# Shaping an antibody against a Nitrospina deaminase

The target is a reactive intermediate/imine deaminase from Nitrospina sp., possibly a single domain of it. The site combines a loop near the start of the chain with a helical surface of charged, polar and hydrophobic side chains.

Target sequence: MEMVTGSIEIETEKVLQNLEAILMKDGLNLTHVIKTTVYLSDLGDFSKMNQVYEKFFADNRPARACVQVAALPKGAKVEIDAIAHS

Starting antibody Fv: VH: QVQLVQSGAEVKKPGASVKVSCKASGYTFTDGLISWVRQAPGQGIEWMGWIEPDSDVTNYAQKVQGRVTMTTDRSTSTAYMDLRSLRSDDTAVYYCARRYYGDSGSDGLYEGMDVWGQGTTVTVSS VL: DVVMTQSPLSLPVTLGQPASISCRSSQSLVGYYARSALNWFQQRPGQSPRRLIYKVSDRASGVPDRFSGSGSGTDFTLKISRVEAEDVGFYYCMQGWLLDYTFGGGTKVEIK

A model of the two together, with the target as the first chain:
């Protein structure tokens, strides 16, 4: 079992780097993302999450929803799903 | 002025432990990471791990996993690296370096180790 | 794990002439778009390393414009347009994919 720990900045960076890696395996990149959904365990983390998020989506700003959830797997602070197309 | 100031040189025997300190000033200590790296005589730089002061989360390089403990004291803005079971090939200069989160448009999350300590020489000899 | 390979290991240069240092990663870094994982450091004799370049090509504060970085994917280059005496020392690339840092082996720049 992998413990997901660290501040919201560390977790957001890892989530977005992993998302980019997944897209690149399919011949895509972050500019092909048209929609994201950000799940936070605590909406109080939004500002710090967004500072990291904006660096990854500086050149392309997909439609975004952000919601607070009761919990995330393994105690994570953030998860991000994306929809992309070419 | 952002600074990282490290503790003084250490001479140790094989099997002992060493604890190096790194005192930060001039920035918000909890807004980043402290990495520890080392440089053996005549060799390149090897990353040992980092700690995030805000969360106390650590990430250790595989080669030192199990022998290293990184901690912080937020009240003094000081990071510590404790390396146990010392061997002669642990002889090196040990550096701390920060990765600062920053704000939008500054040196940020895409780069590491923007400020370095002065280094701490650890010599392990019988 | 990502391996960073630098070349050359030693680079004797004439003052005022250009220098070029190569860094190659064993796998593509953070995707071509992000490029955020690639940094360059300078270590002058007897000193701590200092950051020169981040995000492949962005100069750190106080770094002269004779230093430039470029590259993408697996191949990255640090250039010094006109080498000065103060540029003597070691140069290292570093990647930080998923916050697991790896340094290149280093390149010694010296005046011939």
């Amino acid at each position: 079992m992998e413990m997901v720990t660290g501040s919201i900045e560390i977790e957001t960076e890892k989530v977005l780097q992993n998302l980019e890696a997944i897209l690149m395996k399919d011949g895509l990149n972050l500019t092909h993302v048209i929609k994201t959904t950000v799940y936070l365990s605590d909406l109080g983390d939004f500002s710090k999450m967004n500072q990291v998020y904006e660096k990854f989506f500086a050149d392309n700003r997909p439609a975004r929803a952000c919601v607070q959830v009761a919990a995330l797997p393994k105690g994570a602070k953030v998860e991000i799903d994306a929809i992309a197309h070419s | 002025q952002v600074q990282l100031v490290q503790s003084g040189a250490e001479v140790k025997k094989p099997g002992a432990s060493v604890k190096v300190s790194c005192k930060a000033s001039g920035y918000t200590f909890t807004d980043g990471l402290i990495s520890w790296v080392r440089q053996a005589p005549g060799q390149g730089i090897e990353w040992m791990g980092w700690i995030e002061p805000d969360s106390d989360v650590t990430n250790y390089a595989q080669k030192v996993q199990g022998r290293v403990t990184m901690t912080t004291d937020r009240s003094t803005s000081t990071a510590y690296m404790d390396l146990r079971s010392l061997r002669s090939d642990d002889t090196a200069v040990y550096y701390c370096a920060r990765r600062y989160y920053g704000d939008s448009g500054s040196d940020g999350l895409y780069e590491g180790m923007d400020v370095w300590g002065q280094g701490t020489t650890v010599t392990v000899s019988s | 794990d990502v391996v960073m390979t630098q070349s050359p290991l030693s680079l004797p240069v004439t003052l005022g002439q250009p220098a070029s240092i190569s860094c190659r990663s064993s796998q593509s870094l953070v995707g071509y778009y992000a490029r955020s994982a690639l940094n360059w450091f300078q270590q002058r004799p007897g000193q701590s390393p200092r950051r020169l370049i981040y995000k492949v090509s962005d100069r750190a504060s106080g770094v002269p414009d004779r230093f430039s970085g470029s590259g993408s994917g697996t191949d990255f280059t640090l250039k010094i347009s006109r080498v000065e005496a103060e540029d003597v020392g070691f140069y290292y690339c570093m990647q930080g994919w998923l916050l697991d840092y790896t340094f290149g082996g280093g390149t010694k720049v010296e005046i011939k």

Structures and binding effects here all come from computation, not experiment. H: and L: mark the antibody's heavy and light chains, each numbered sequentially, and unprefixed residues belong to the target. Each variant is compared with its parent, the best design so far.

## CDR-H2 and its neighbouring loops

What do H:E52D, H:L109P and L:Y32S do together? They are predicted to weaken binding and are dropped. In the parent, H:Glu52 hydrogen-bonds to the backbone and side chain of Ser7, H:Leu109 rests against Val52 and Lys55, and L:Tyr32 has no stable partner. A shorter aspartate may not reach Ser7, but the variant cannot be placed reliably, so the cause is uncertain.

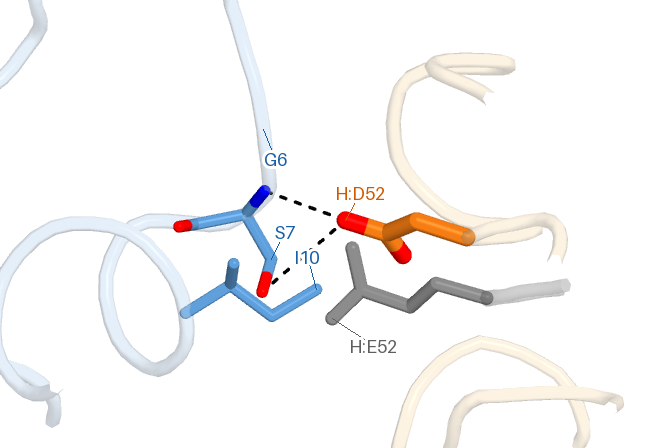
H:E52D near Gly6, Ser7 and Ile10, with the old side chain gray, the new one orange and target residues blue. Throughout, dashed lines are the polar contacts of just the one model drawn; a bond that most other predictions lack is treated as absent in the text.

How about H:D54K, L:V30I and L:D100S? Predicted affinity increases, and this variant becomes the parent. H:Asp54 only grazes Ser7, whereas lysine forms a salt bridge with Glu9, despite lying near Lys48. L:Ile30 remains marginal and L:Ser100 makes no steady contact, so swapping an acid for a base beside Glu9 is the likeliest explanation.

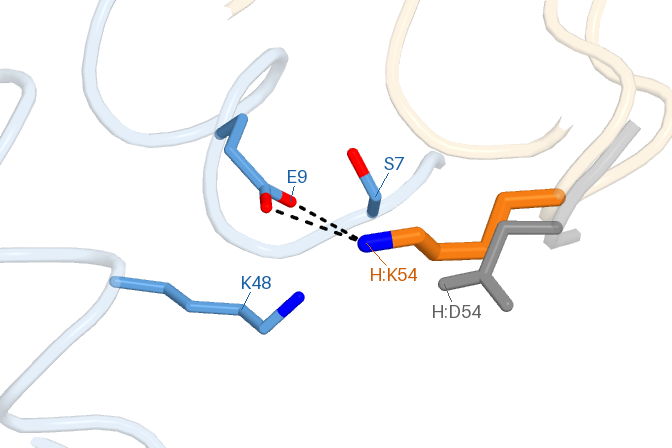
H:D54K with Ser7, Glu9 and Lys48.

What follows from H:L33M, H:G102R and H:D103E? Predicted affinity is about unchanged, so the parent stays. H:Met33 touches Ile10 as leucine does, and H:Arg102 adds a salt bridge to Glu9 and a hydrogen bond to Gln51. Meanwhile H:Glu103 lacks a partner and H:Tyr101 loses Ile10, so gains and losses may cancel.

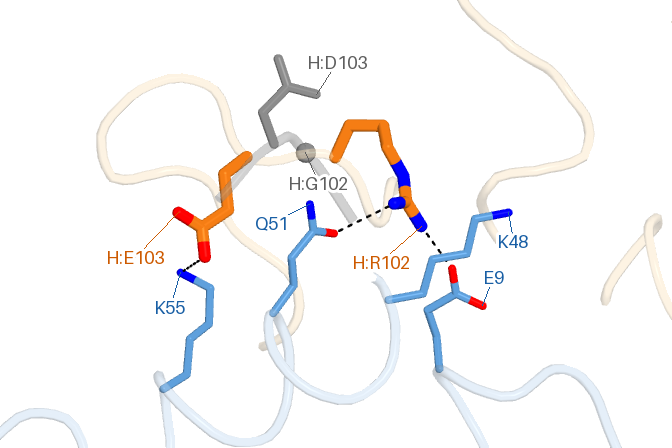
H:G102R and H:D103E with Glu9, Lys48, Gln51 and Lys55.

How do H:V57G and L:Y32N fare? They are expected to help, and both carry forward. Glycine gives up most of valine's contact with Thr5 and Gly6, while L:Asn32 keeps a backbone hydrogen bond to Glu20 but loses Phe56. These local losses do not explain the gain. It may arise elsewhere, as H:Trp50 meets Val4, and L:Ala34 and L:Trp97 reach Met24.

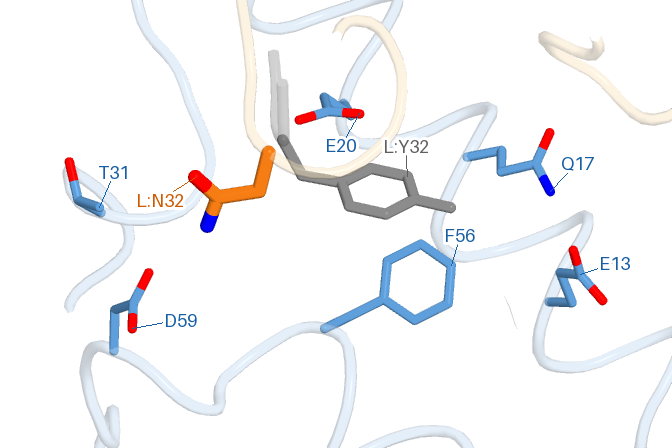
L:Y32N with Gln17, Glu20, Thr31 and Phe56.

What if H:E52Q accompanies the reversions H:K54D and L:I30V? Predicted affinity decreases sharply, and the parent stands. The variant has no dependable modelled pose. It removes the lysine that pairs with Glu9 and alters Ser7's hydrogen-bonding partner, either of which seems more consequential than trimming L:Ile30, which only brushes Met24.

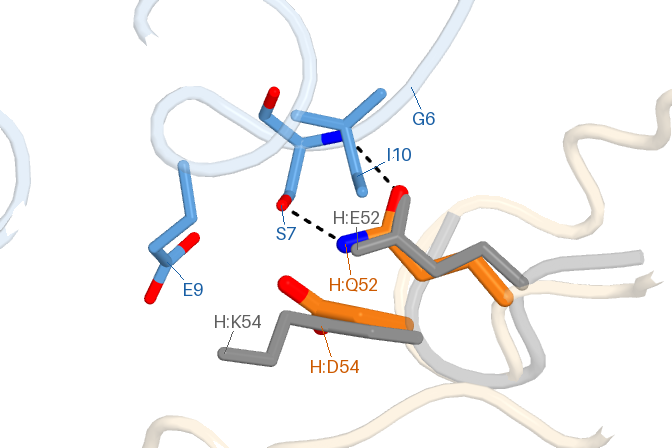
H:E52Q and H:K54D with Gly6, Ser7, Glu9 and Ile10.

And H:E52Y with H:G102V and H:L109T? This set is expected to hurt greatly and is discarded. Tyrosine may be too bulky for glutamate's place at Ser7, threonine offers less surface than the leucine lying against Glu13, Lys55 and Phe56, and valine could restrict CDR-H3. Without a trustworthy pose, these remain guesses.

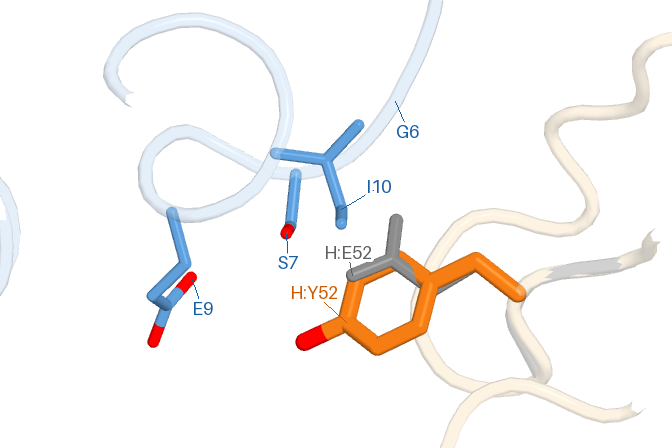
H:E52Y, overlaid on the parent's pose, with Gly6, Ser7, Glu9 and Ile10.

## The target's loop and the helices facing CDR-L1

What comes of H:G57L, L:G31M and L:N32Y? They are predicted to strengthen binding, giving a new parent. H:Leu57 lies along Val4, Thr5 and Gly6, and L:Met31 against Glu20, Met24 and Asn29, where the glycines make little contact. L:Tyr32 trades the backbone bond to Glu20 for contact with Thr31. Larger nonpolar side chains plausibly bury more surface at both ends of the site, though no replacement is tested alone.

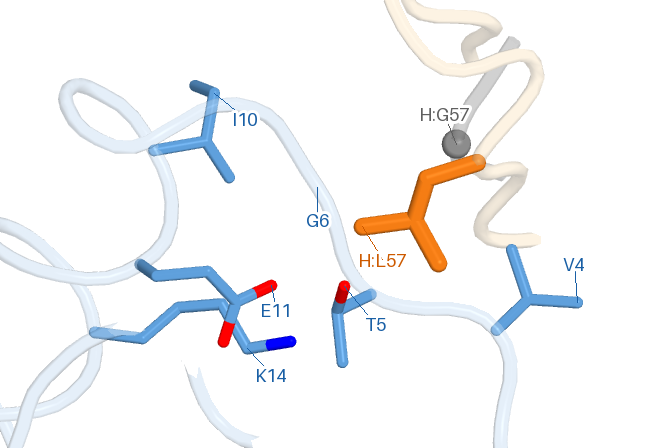
H:G57L with Val4, Thr5, Gly6 and Ile10.

What happens with H:E52K and H:S55E? Predicted affinity decreases steeply, and neither is kept. Lysine cannot accept hydrogen bonds from Ser7 as glutamate can, and H:Glu55 may crowd Gly6, where the small serine fits. The model finds no convincing pose to check either idea.

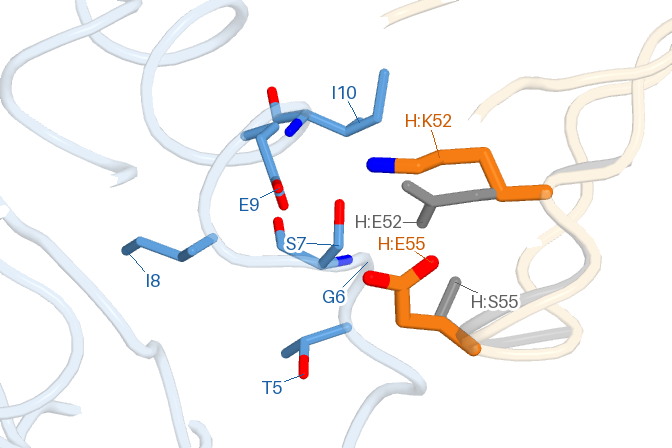
H:E52K and H:S55E, overlaid on the parent's pose, with Thr5 through Ile10.

Where do H:R99G, H:S106F and L:Y33M lead? They are predicted to weaken binding greatly, so the parent remains. There, H:Arg99 forms a salt bridge with Glu13, the H:Ser106 backbone bonds to Lys55, and L:Tyr33 hydrogen-bonds to Glu13 and Gln17. The variant's placement is uncertain, but stripping Glu13 of polar partners is a plausible cost.

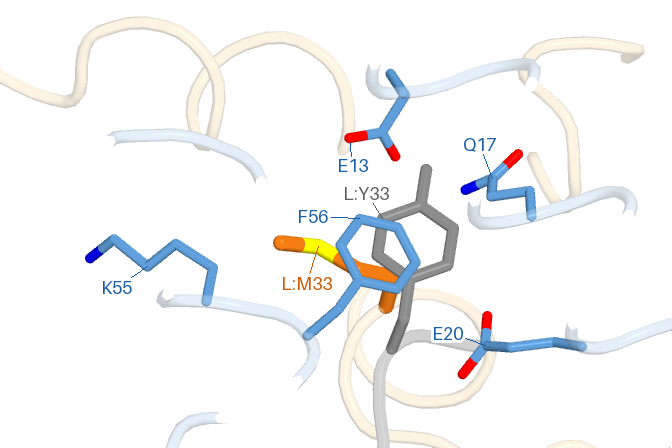
L:Y33M with Glu13, Gln17, Glu20 and Phe56.

What about H:L57S, H:L109F and L:Y33I? They are expected to hurt and are set aside. H:Ser57 exchanges leucine's broad contact for a hydrogen bond to the Thr5 backbone. L:Ile33 gains a backbone bond to Glu20 but loses tyrosine's bonds to Glu13 and Gln17. H:Phe109 extends to Glu9 and Glu13, apparently without making up the difference.

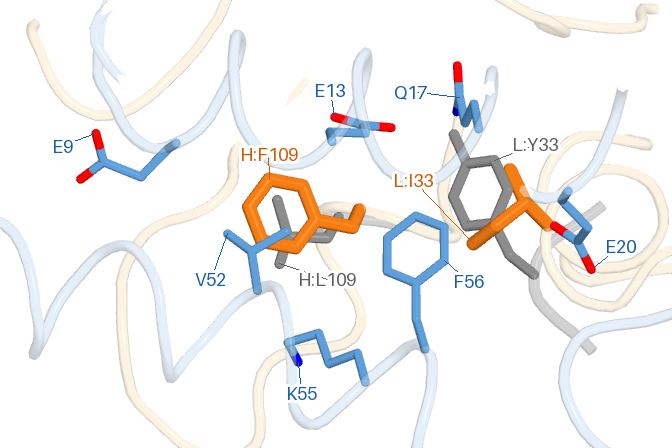
L:Y33I and H:L109F with Glu9, Glu13, Gln17, Glu20, Val52 and Lys55.

How does H:L57S do alongside L:S28F and L:Y32N? Predicted affinity decreases markedly, and the parent is retained. Serine again bonds to Thr5, L:Phe28 settles against Met24, and L:Asn32 leaves Thr31 to bond with Glu20. However, L:Met31 loses Glu20 and Met24, and L:Tyr33 loses its bond to Glu13, suggesting that the new contacts displace more useful ones.

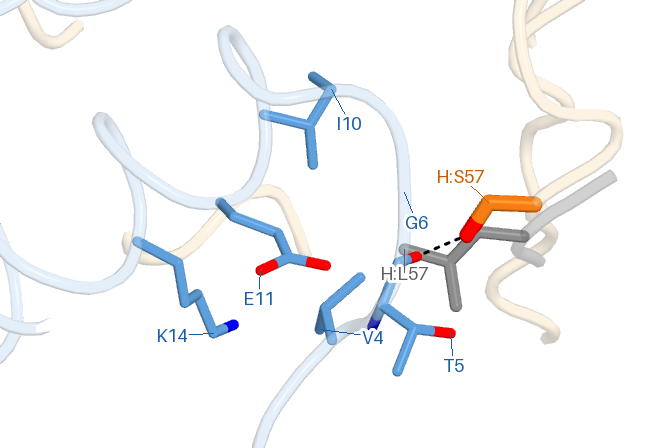
H:L57S with Val4, Thr5, Gly6 and Ile10.

What is the effect of H:E52D, L:M31G and L:D58T? They are expected to hurt substantially and are not adopted. H:Asp52 keeps the charge but loses the hydrogen bonds to Ser7, which suggests that reach matters. L:Gly31 also surrenders most of methionine's contact with Glu20, Met24 and Asn29. Neither L:Asp58 nor its replacement engages the target.

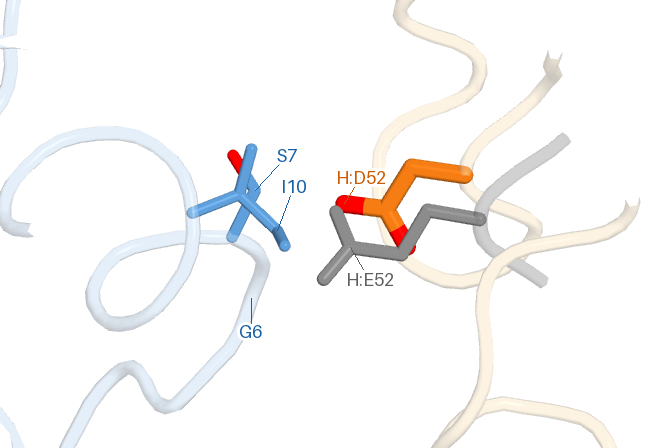
H:E52D with Gly6, Ser7 and Ile10.

## CDR-H3 and the surrounding contacts

What do H:L33T, H:L109P and H:E111Y bring? Predicted affinity increases, and all three carry forward. The direct contacts hardly explain it: H:Thr33 retreats from Ile10, H:Pro109 lets go of Val52 and Lys55, and H:Tyr111 merely skims Lys55. Proline may reshape CDR-H3, since neighbouring H:Tyr110 gains a hydrogen bond to Glu13. Its presence here also makes it a less likely culprit in the first variant.

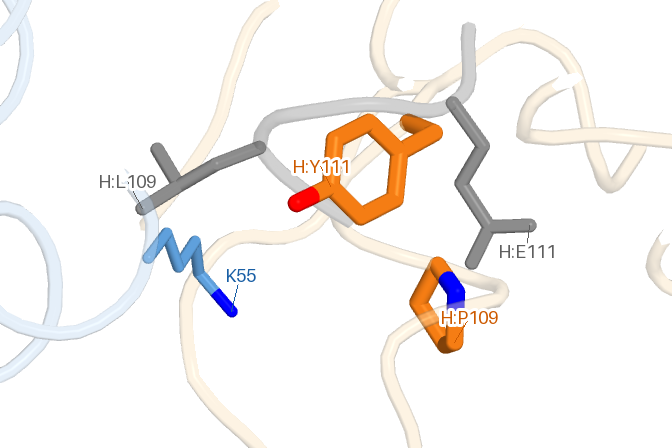
H:L109P and H:E111Y near Lys55, with the parent overlaid on the new pose.

How do H:E52Y, H:R99N and L:Y32R compare? They are predicted to weaken binding severely and are dropped. No reliable pose emerges. L:Tyr32 scarcely meets Glu20 in this parent, so suspicion falls on losing H:Glu52 at Ser7 and the H:Arg99 salt bridge to Glu13.

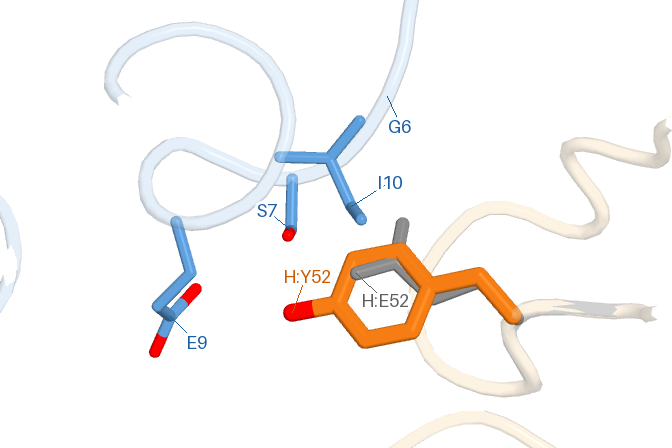
H:E52Y, laid onto the parent's pose, beside Gly6, Ser7, Glu9 and Ile10.

What of H:Y101F, L:Y33H and L:L98M? Predicted affinity decreases, leaving the parent in place. H:Phe101 preserves contact with Glu9 and Ile10, and L:Met98 keeps the backbone bond to Gln17. The cost more likely comes from L:His33, which loses tyrosine's contact with Gln17, or from H:Tyr110 no longer bonding to Glu13.

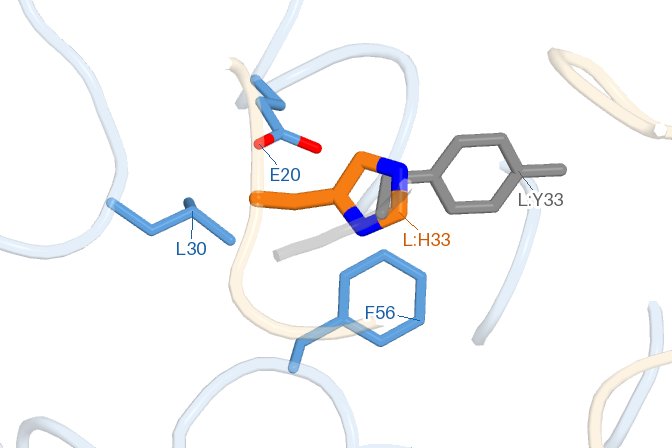
L:Y33H with Glu20, Leu30 and Phe56, with the parent overlaid on the new pose.

## The whole interface

The best design carries H:L33T, H:D54K, H:V57L, H:L109P, H:E111Y, L:V30I, L:G31M and L:D100S. It is predicted to bind far more strongly than the start, with a confidently modelled interface.

Final sequence: VH: QVQLVQSGAEVKKPGASVKVSCKASGYTFTDGTISWVRQAPGQGIEWMGWIEPKSDLTNYAQKVQGRVTMTTDRSTSTAYMDLRSLRSDDTAVYYCARRYYGDSGSDGPYYGMDVWGQGTTVTVSS VL: DVVMTQSPLSLPVTLGQPASISCRSSQSLIMYYARSALNWFQQRPGQSPRRLIYKVSDRASGVPDRFSGSGSGTDFTLKISRVEAEDVGFYYCMQGWLLSYTFGGGTKVEIK

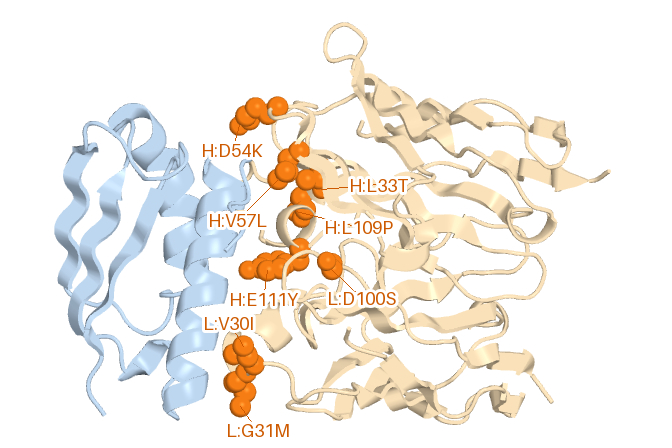
The final complex, with the target pale blue, the binder pale orange and side chains that differ from the start as orange spheres.

At the target's loop, the predictions favor keeping H:Glu52, which is long enough to hydrogen-bond to Ser7. Every variant replacing it fares worse, though always with other replacements. They also favor small H:Ser55 beside Gly6 and nonpolar H:Leu57 along Val4 to Gly6, although glycine there also appears in an improved variant.

On the helices, they favor positive partners for the acids, H:Lys54 for Glu9 and H:Arg99 for Glu13, while H:Asp31 and H:Asp107 pair with Lys48 and Lys55. Aromatic H:Tyr101, H:Tyr110 and L:Tyr33 and aliphatic L:Ile30, L:Leu98 and L:Leu99 cover the stretch from Glu9 to Met24.

The predictions argue against removing Glu13's partners, replacing L:Tyr33, shrinking L:Met31 to glycine or exchanging H:Leu57 for serine. An added salt bridge or hydrogen bond does not ensure higher predicted affinity when existing contacts are lost along the way.